# A nanobody against a SWIM-type domain-containing protein

Target, a SWIM-type domain-containing protein: MIPKLSEAFIRRHATSQSLERGQDYYQSGSVTSLIQRGKELSAKVEGSEFEPYRISIGFNKGGVTSVFCTCPYDFEGWCKHIIATLLTCLHQPDRIEQRPELTELLAPLTLEQLQLVLLKLVVHQLNFDQ

Starting nanobody, numbered sequentially along its chain: QVQLVESGGGLVQAGGSLRLSCAASGRTDDINAMGWFRQAPGKEREIVGAIDWSYGFTYYADSVRGRVTISRDYAQNTVYLQMNSLKPEDTAVYYCAAKERLGGGGNYRPSSYDYWGQGTQVTVSS

Computed backbone of the complex, before any changes:
Amino acid sequence: MIPKLSEAFIRRHATSQSLERGQDYYQSGSVTSLIQRGKELSAKVEGSEFEPYRISIGFNKGGVTSVFCTCPYDFEGWCKHIIATLLTCLHQPDRIEQRPELTELLAPLTLEQLQLVLLKLVVHQLNFDQ
Amino acid sequence: QVQLVESGGGLVQAGGSLRLSCAASGRTDDINAMGWFRQAPGKEREIVGAIDWSYGFTYYADSVRGRVTISRDYAQNTVYLQMNSLKPEDTAVYYCAAKERLGGGGNYRPSSYDYWGQGTQVTVSS
């Protein structure tokens, strides 16, 4: 759950047009992936394009600290895809898939184990290139 | 305070390639995105592309799509712009920029970026 997230907060960062369109995207289920790793959240938002747009949300105890979307939005405030993502987080928090940060996955490994992981990655890459 | 230093500019023939670098230093913990912009003589500064600091998602302007790639070296706090199939119309001063603040619009808007480098000249000869 993103701290201090509310509809009022989302509305403050959106034009009325983007808010309306973001609500439409949320209602239609256009947010198809929602993954949290630590204090960062990523999402996919389907649109009319062949590939989905990608969204990144950073947050801390005070709430949202950063937003990014791969769409070509060129106006003030946040785009409809960011708005739809945040509405999904707010109203459907069970859809947020929790995954560990990479640093947490690696933290219990010894230096020797890390070297073996790196070696396996190099060998895997060489075999792909053959 | 964040300082940005571009490098890698120069003269190249049409069809050629260049890789620009942008080294970020100072208080880089609060950067959430970086962008590359360019400004040709007599024209307004325009977006080339941007990269998300956390996940590395990228955006490219239509005018360069398919010809440029933005990447990041997390260990060096450096962002690269690889430009291929260069054309004379790519001639411009190229700037890197960093976005710290939550506000602003999309990735197109120079006003959404808080820190700017000094620029590096790219000249593509025919």

All structures and outcomes here are computed predictions, and no affinity is measured.

## CDR2 and its neighboring loops

Trial 1 pairs S54G with Y59Q in the binder's CDR2, and predicted affinity increases. Gly54 gives up the serine's hydrogen bond to target Glu40. Tyr59 lies against target Thr70, Cys71 and Pro72, whereas Gln59 keeps Thr70 and hydrogen-bonds to the Cys71 backbone. An amide may suit this exposed backbone better than a ring, but neither mutation is tested alone. This design becomes the template.

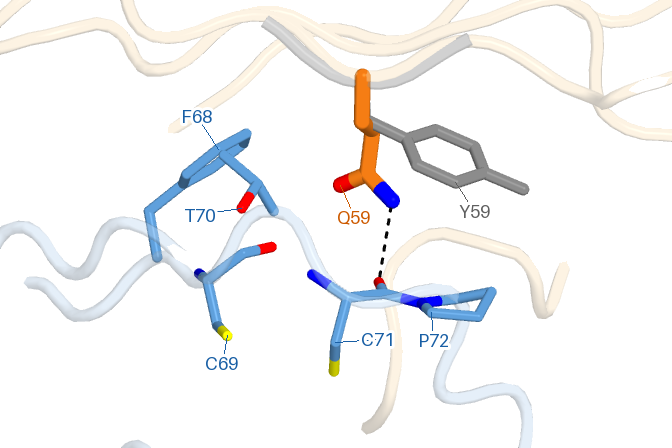
Y59Q beside target Thr70, Cys71 and Pro72, with the old side chain gray, the new one orange and target residues blue. In every panel, a dashed line is a polar contact in that particular model; a bond that most other predictions lack is treated as absent in the text.

Trial 2 combines N32M in CDR1 with G106A in CDR3, and predicted affinity is essentially unchanged. Met32 still touches target Ser66 but cannot make the asparagine's hydrogen bond to the Thr65 backbone. Ala106 trades a backbone hydrogen bond with target Phe75 for contact with Tyr73 and Asp74, and binder Arg109 gains a bond to the Asp74 backbone. Gains and losses may cancel, and the template stays.

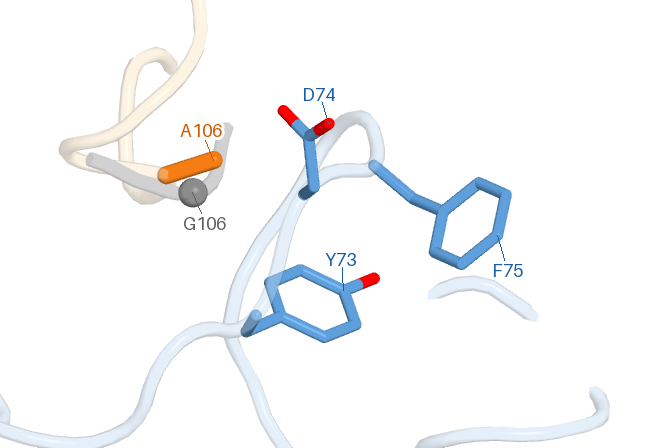
G106A near target Tyr73, Asp74 and Phe75.

Trial 3 makes D52L in CDR2, which is computed to be strongly unfavorable. In the template, Asp52 hydrogen-bonds to target Ser56 and rests against Phe68. The variant cannot be placed reliably on the target, so its contacts are unknown. Leucine is of similar size but has no polar group, which suggests that the bond to Ser56 matters.

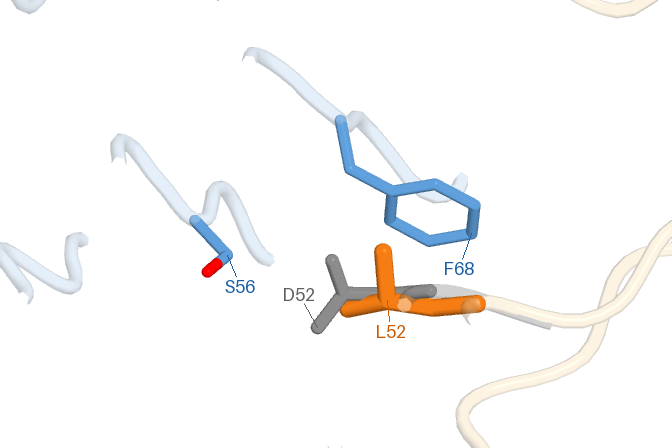
D52L with target Ser56 and Phe68.

With G105L and Y108F in CDR3, trial 4 is predicted to bind much worse. Leu105, like the glycine, only grazes the target loop around Phe75. Phe108 loses the tyrosine's contact with target Pro72 and its backbone hydrogen bond with Tyr73, and a new salt bridge from binder Arg109 to target Asp74 does not compensate. Glycine may allow a loop shape that leucine disfavors, though the two mutations cannot be separated.

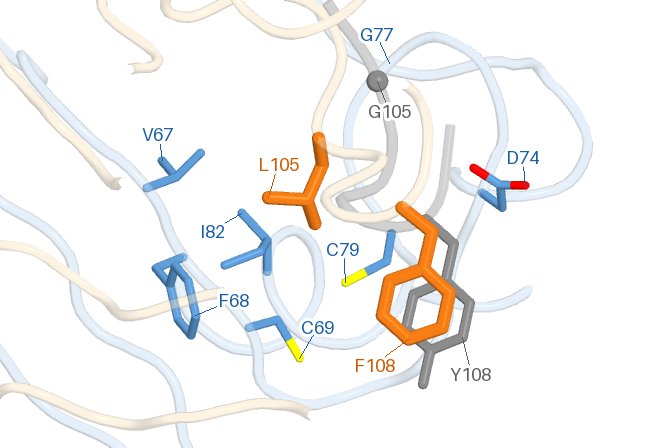
G105L and Y108F, with target residues including Phe68, Asp74 and Gly77.

Trial 5 introduces F57R in CDR2 and R109P in CDR3, and the modelled interface deteriorates sharply. The template's Phe57 spreads over target Ser42, Arg54, Ile55, Ser56 and Phe68, while its Arg109 lies along Asp74, Phe75 and Glu76. No dependable binding mode emerges for the variant. Plausibly, Arg57 is repelled by target Arg54, or Pro109 deprives an acidic loop of its positive partner.

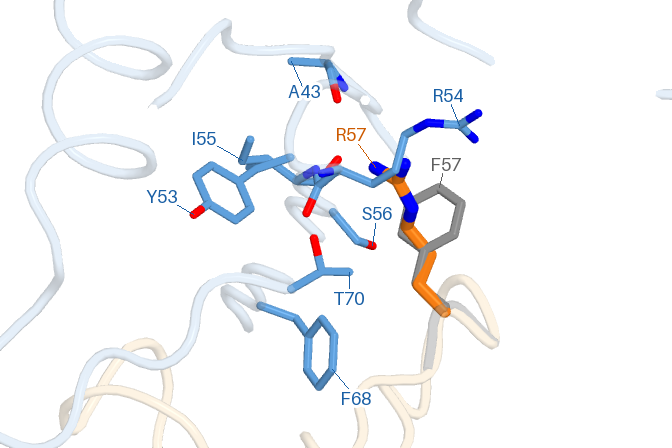
F57R, with the variant laid onto the template's pose, near target Arg54, Ser56 and Phe68.

## Around target Phe68 to Asp74

Trial 6 tries T58D in CDR2, and the change is computed to be neutral. Threonine and aspartate both merely brush target Thr70, so the added charge probably has little to interact with. Binder Asn32 loses its hydrogen bond to the target Thr65 backbone at no evident cost. The template is kept.

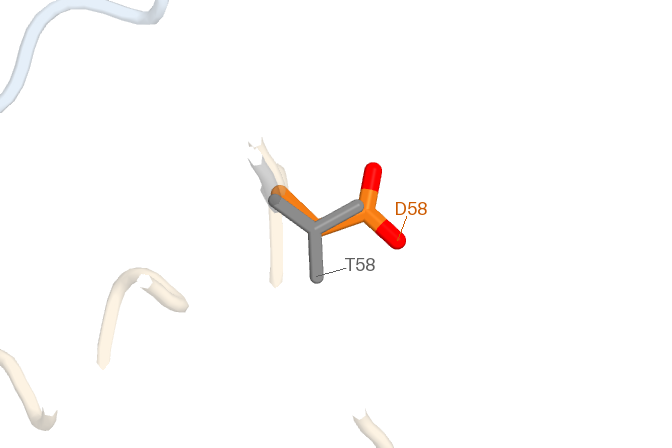
T58D, with no target residue close enough to be drawn.

After Y108N in trial 7, the design is predicted to bind about as well as the template, which it does not replace. Asn108 keeps the tyrosine's contacts with target Pro72 and Asp74, and a hydrogen bond to the Pro72 backbone takes the place of the backbone bond with Tyr73. This CDR3 position apparently does not need an aromatic ring.

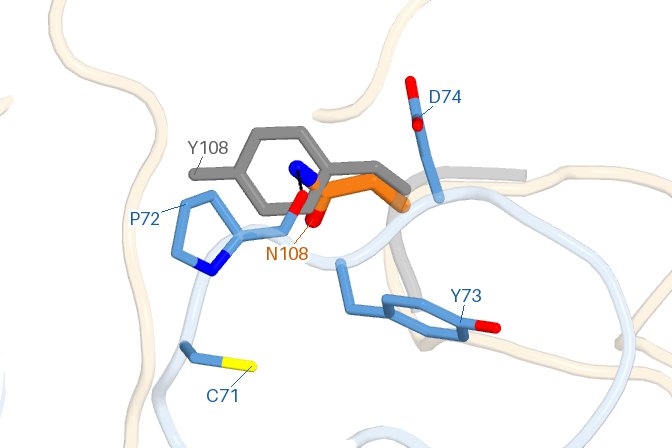
Y108N beside target Pro72, Tyr73 and Asp74.

Trial 8 joins F57I to R109P and is expected to be a much weaker binder. Ile57 reaches only target Arg54 and Phe68, leaving Ser42, Ile55 and Ser56. Pro109 keeps target Asp74 but loses Phe75 and Glu76, and binder Gly106 loses its backbone bond with Phe75. Both loops give up contact, and because trial 5 also carries Pro109, neither trial isolates position 57.

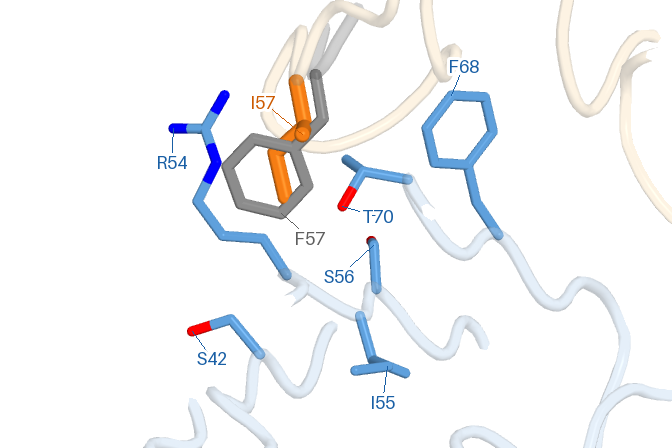
F57I over target Ser42, Arg54, Ile55, Ser56 and Phe68.

In trial 9, D52L and F57V together lower predicted affinity steeply. Leu52 touches target Phe68 but has no bond to Ser56, and Val57 retains only Phe68 from the phenylalanine's broad footprint. Binder Tyr55 also slips off target Leu41 and Ser42. D52L is already damaging alone, so the share of F57V is unknown.

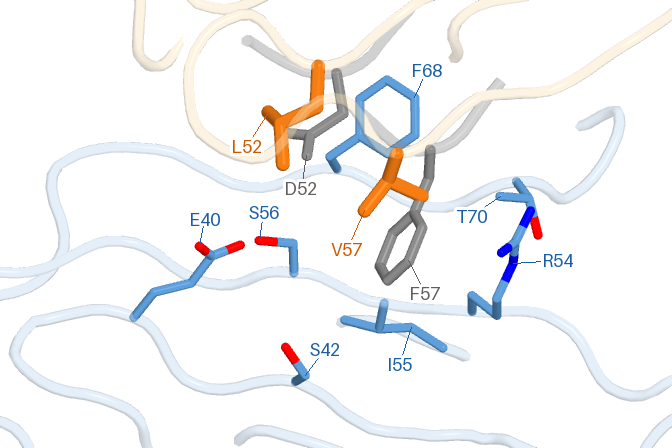
F57V and D52L, with target residues including Ser42, Arg54, Ser56 and Phe68.

Trial 10 carries A50W in CDR2 and Y108S in CDR3, a pair computed to be highly unfavorable. The template's Ala50 sits against target Phe68 and its Tyr108 against Pro72 and Asp74, but the variant's position on the target is too uncertain to read. Since position 108 tolerates asparagine, crowding of Phe68 by the large tryptophan is the likelier cause, although serine is not tested alone.

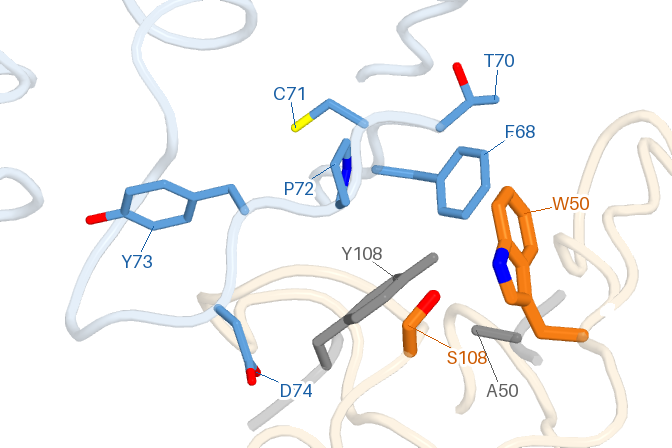
Y108S and A50W near target Phe68, Pro72 and Asp74.

## Across the target's strands

Trial 11 makes L102Y in CDR3, and the modelled interface holds roughly steady. Leu102 nestles among target Phe9, Val64, Thr65, Ser66 and Trp78, whereas Tyr102 keeps only Thr65 and adds a backbone hydrogen bond with it. Binder Arg101 also bonds to target Thr65, and binder Gly105 to the target Gly77 backbone. These polar links may offset the lost hydrophobic contact. The template is unchanged.

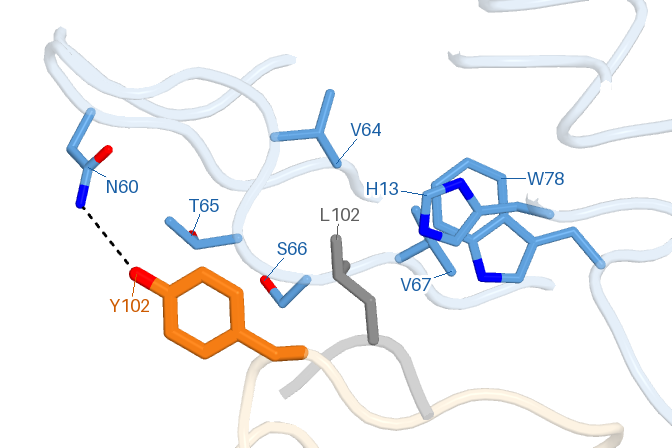
L102Y among target Val64, Thr65, Ser66 and Trp78.

Trial 12 tests D52M alone, and predicted affinity decreases greatly. Met52 touches target Ser56 and Phe68 but lacks the aspartate's hydrogen bond, and binder Tyr55 again leaves target Leu41 and Ser42. Filling the space seems insufficient, perhaps because the polar link also holds the rest of CDR2 in place.

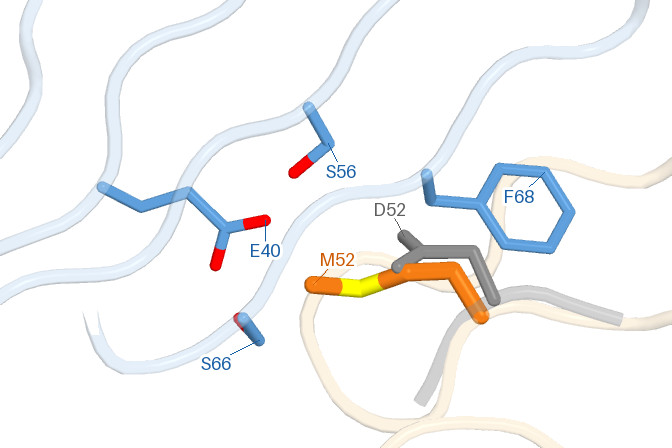
D52M beside target Ser56 and Phe68.

Combining D52S with G105I, trial 13 is predicted to bind far worse. Ser52 stays on target Phe68 but makes no bond to Ser56, possibly because it is too short. Ile105 gains closer contact with target Phe75 and Glu76, and binder Arg109 forms a salt bridge with Asp74. However, binder Gly106 loses its backbone bond with Phe75 and binder Tyr108 leaves Asp74. Either mutation could be responsible.

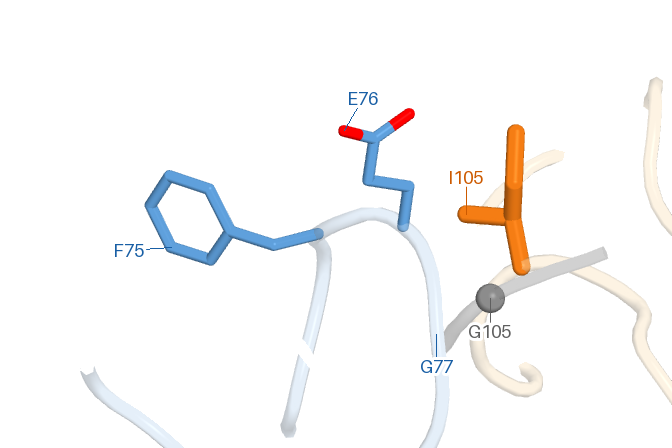
G105I against target Phe75, Glu76 and Gly77.

Trial 14 pairs D52N with N107T and is expected to be a weaker binder. Asn52 keeps target Phe68 but, despite its aspartate-like shape, does not bond to Ser56. In CDR3, Thr107 retains the backbone bond with target Tyr73 while losing the asparagine's contact with Phe68 and its hydrogen bond to the Cys69 backbone. The decline is milder than with the other replacements of Asp52, and both mutations may contribute.

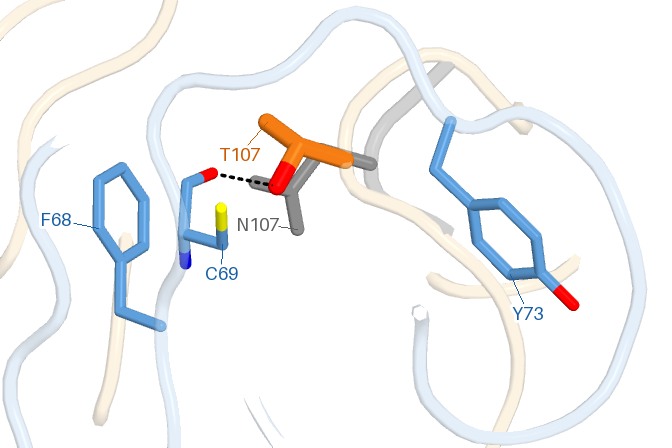
N107T near target Phe68, Cys69 and Tyr73.

## The flanks at target Glu40 and Pro72

Trial 15 makes Y55H in CDR2, and the modelled interface improves. His55 keeps the tyrosine's contacts with target Glu40, Leu41 and Ser42, and also reaches and hydrogen-bonds to Ser56. Binder Asp52 settles closer against Ser56, while binder Phe57 loses contact with target Phe68. The smaller ring, with nitrogens able to hydrogen-bond, seems to suit this serine-rich surface. This design becomes the template.

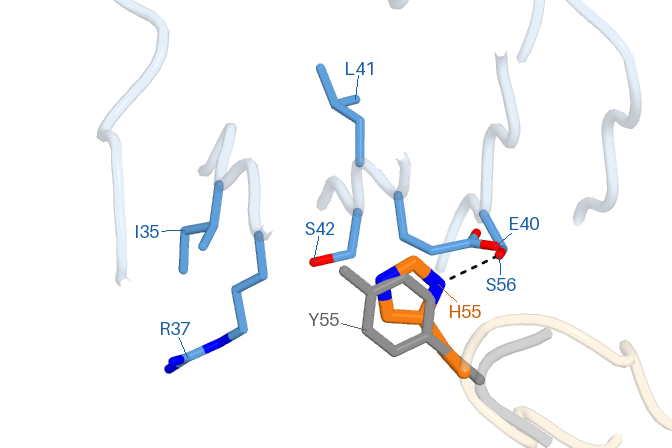
Y55H with target Glu40, Leu41, Ser42 and Ser56.

Trial 16 applies G54S and Y108P to that template, and predicted affinity decreases. The restored Ser54 touches target Glu40 without its original hydrogen bond, and Pro108 keeps target Asp74 but loses Pro72. Binder Asp52 loosens against target Ser56, Gly106 loses its bond with target Phe75, and Asn107 leaves target Phe68, despite a new salt bridge from Arg109 to target Glu76. Proline may distort CDR3, but its effect is not isolated.

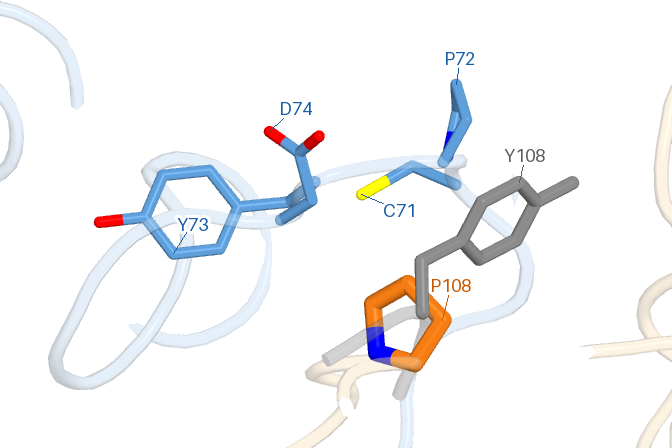
Y108P beside target Pro72, Tyr73 and Asp74.

## What the target wants

The best design is the template from trial 15. It carries S54G, Y59Q and Y55H, has a confidently modelled interface, and is predicted to bind much better than the starting nanobody.

Final sequence: QVQLVESGGGLVQAGGSLRLSCAASGRTDDINAMGWFRQAPGKEREIVGAIDWGHGFTQYADSVRGRVTISRDYAQNTVYLQMNSLKPEDTAVYYCAAKERLGGGGNYRPSSYDYWGQGTQVTVSS

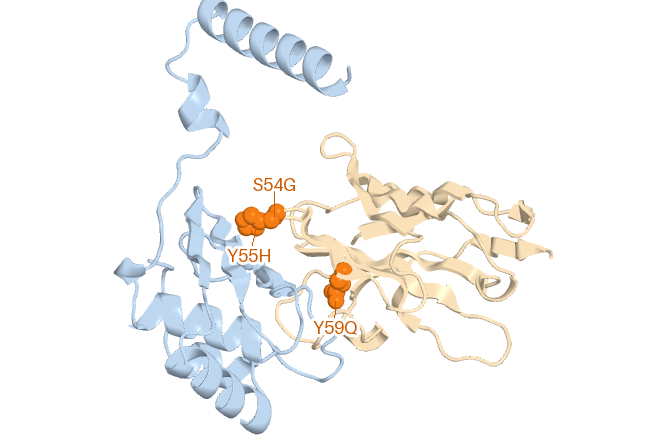
The final complex, with the target pale blue, the binder pale orange and the side chains that differ from the start as orange spheres.

The predictions favor a CDR2 that hydrogen-bonds to target Ser56 through Asp52 and His55. Aspartate at 52 is the clearest requirement, since every design that replaces it fares worse. Binder Ala33, Ala50, Asp52 and Asn107 surround target Phe68, where small side chains probably leave room for its ring, and Phe57 covers the neighboring strand surface. Gly54 and Gln59 are favored as a pair, with the glutamine bonding to the backbone of target Thr70 and Cys71.

In CDR3, the models favor keeping Gly105, the amide of Asn107 at the target Cys69 backbone, and the positive Arg109 along the acidic loop from Asp74 to Glu76, although this evidence comes from paired mutations. Binder positions 32, 58, 102, 106 and 108 accept some substitutions with no predicted gain.

The predictions argue most firmly against hydrophobic residues at binder position 52. With less certainty, they also disfavor bulk at 50 or 105, loss of the aromatic ring at 57, and proline at 108 or 109.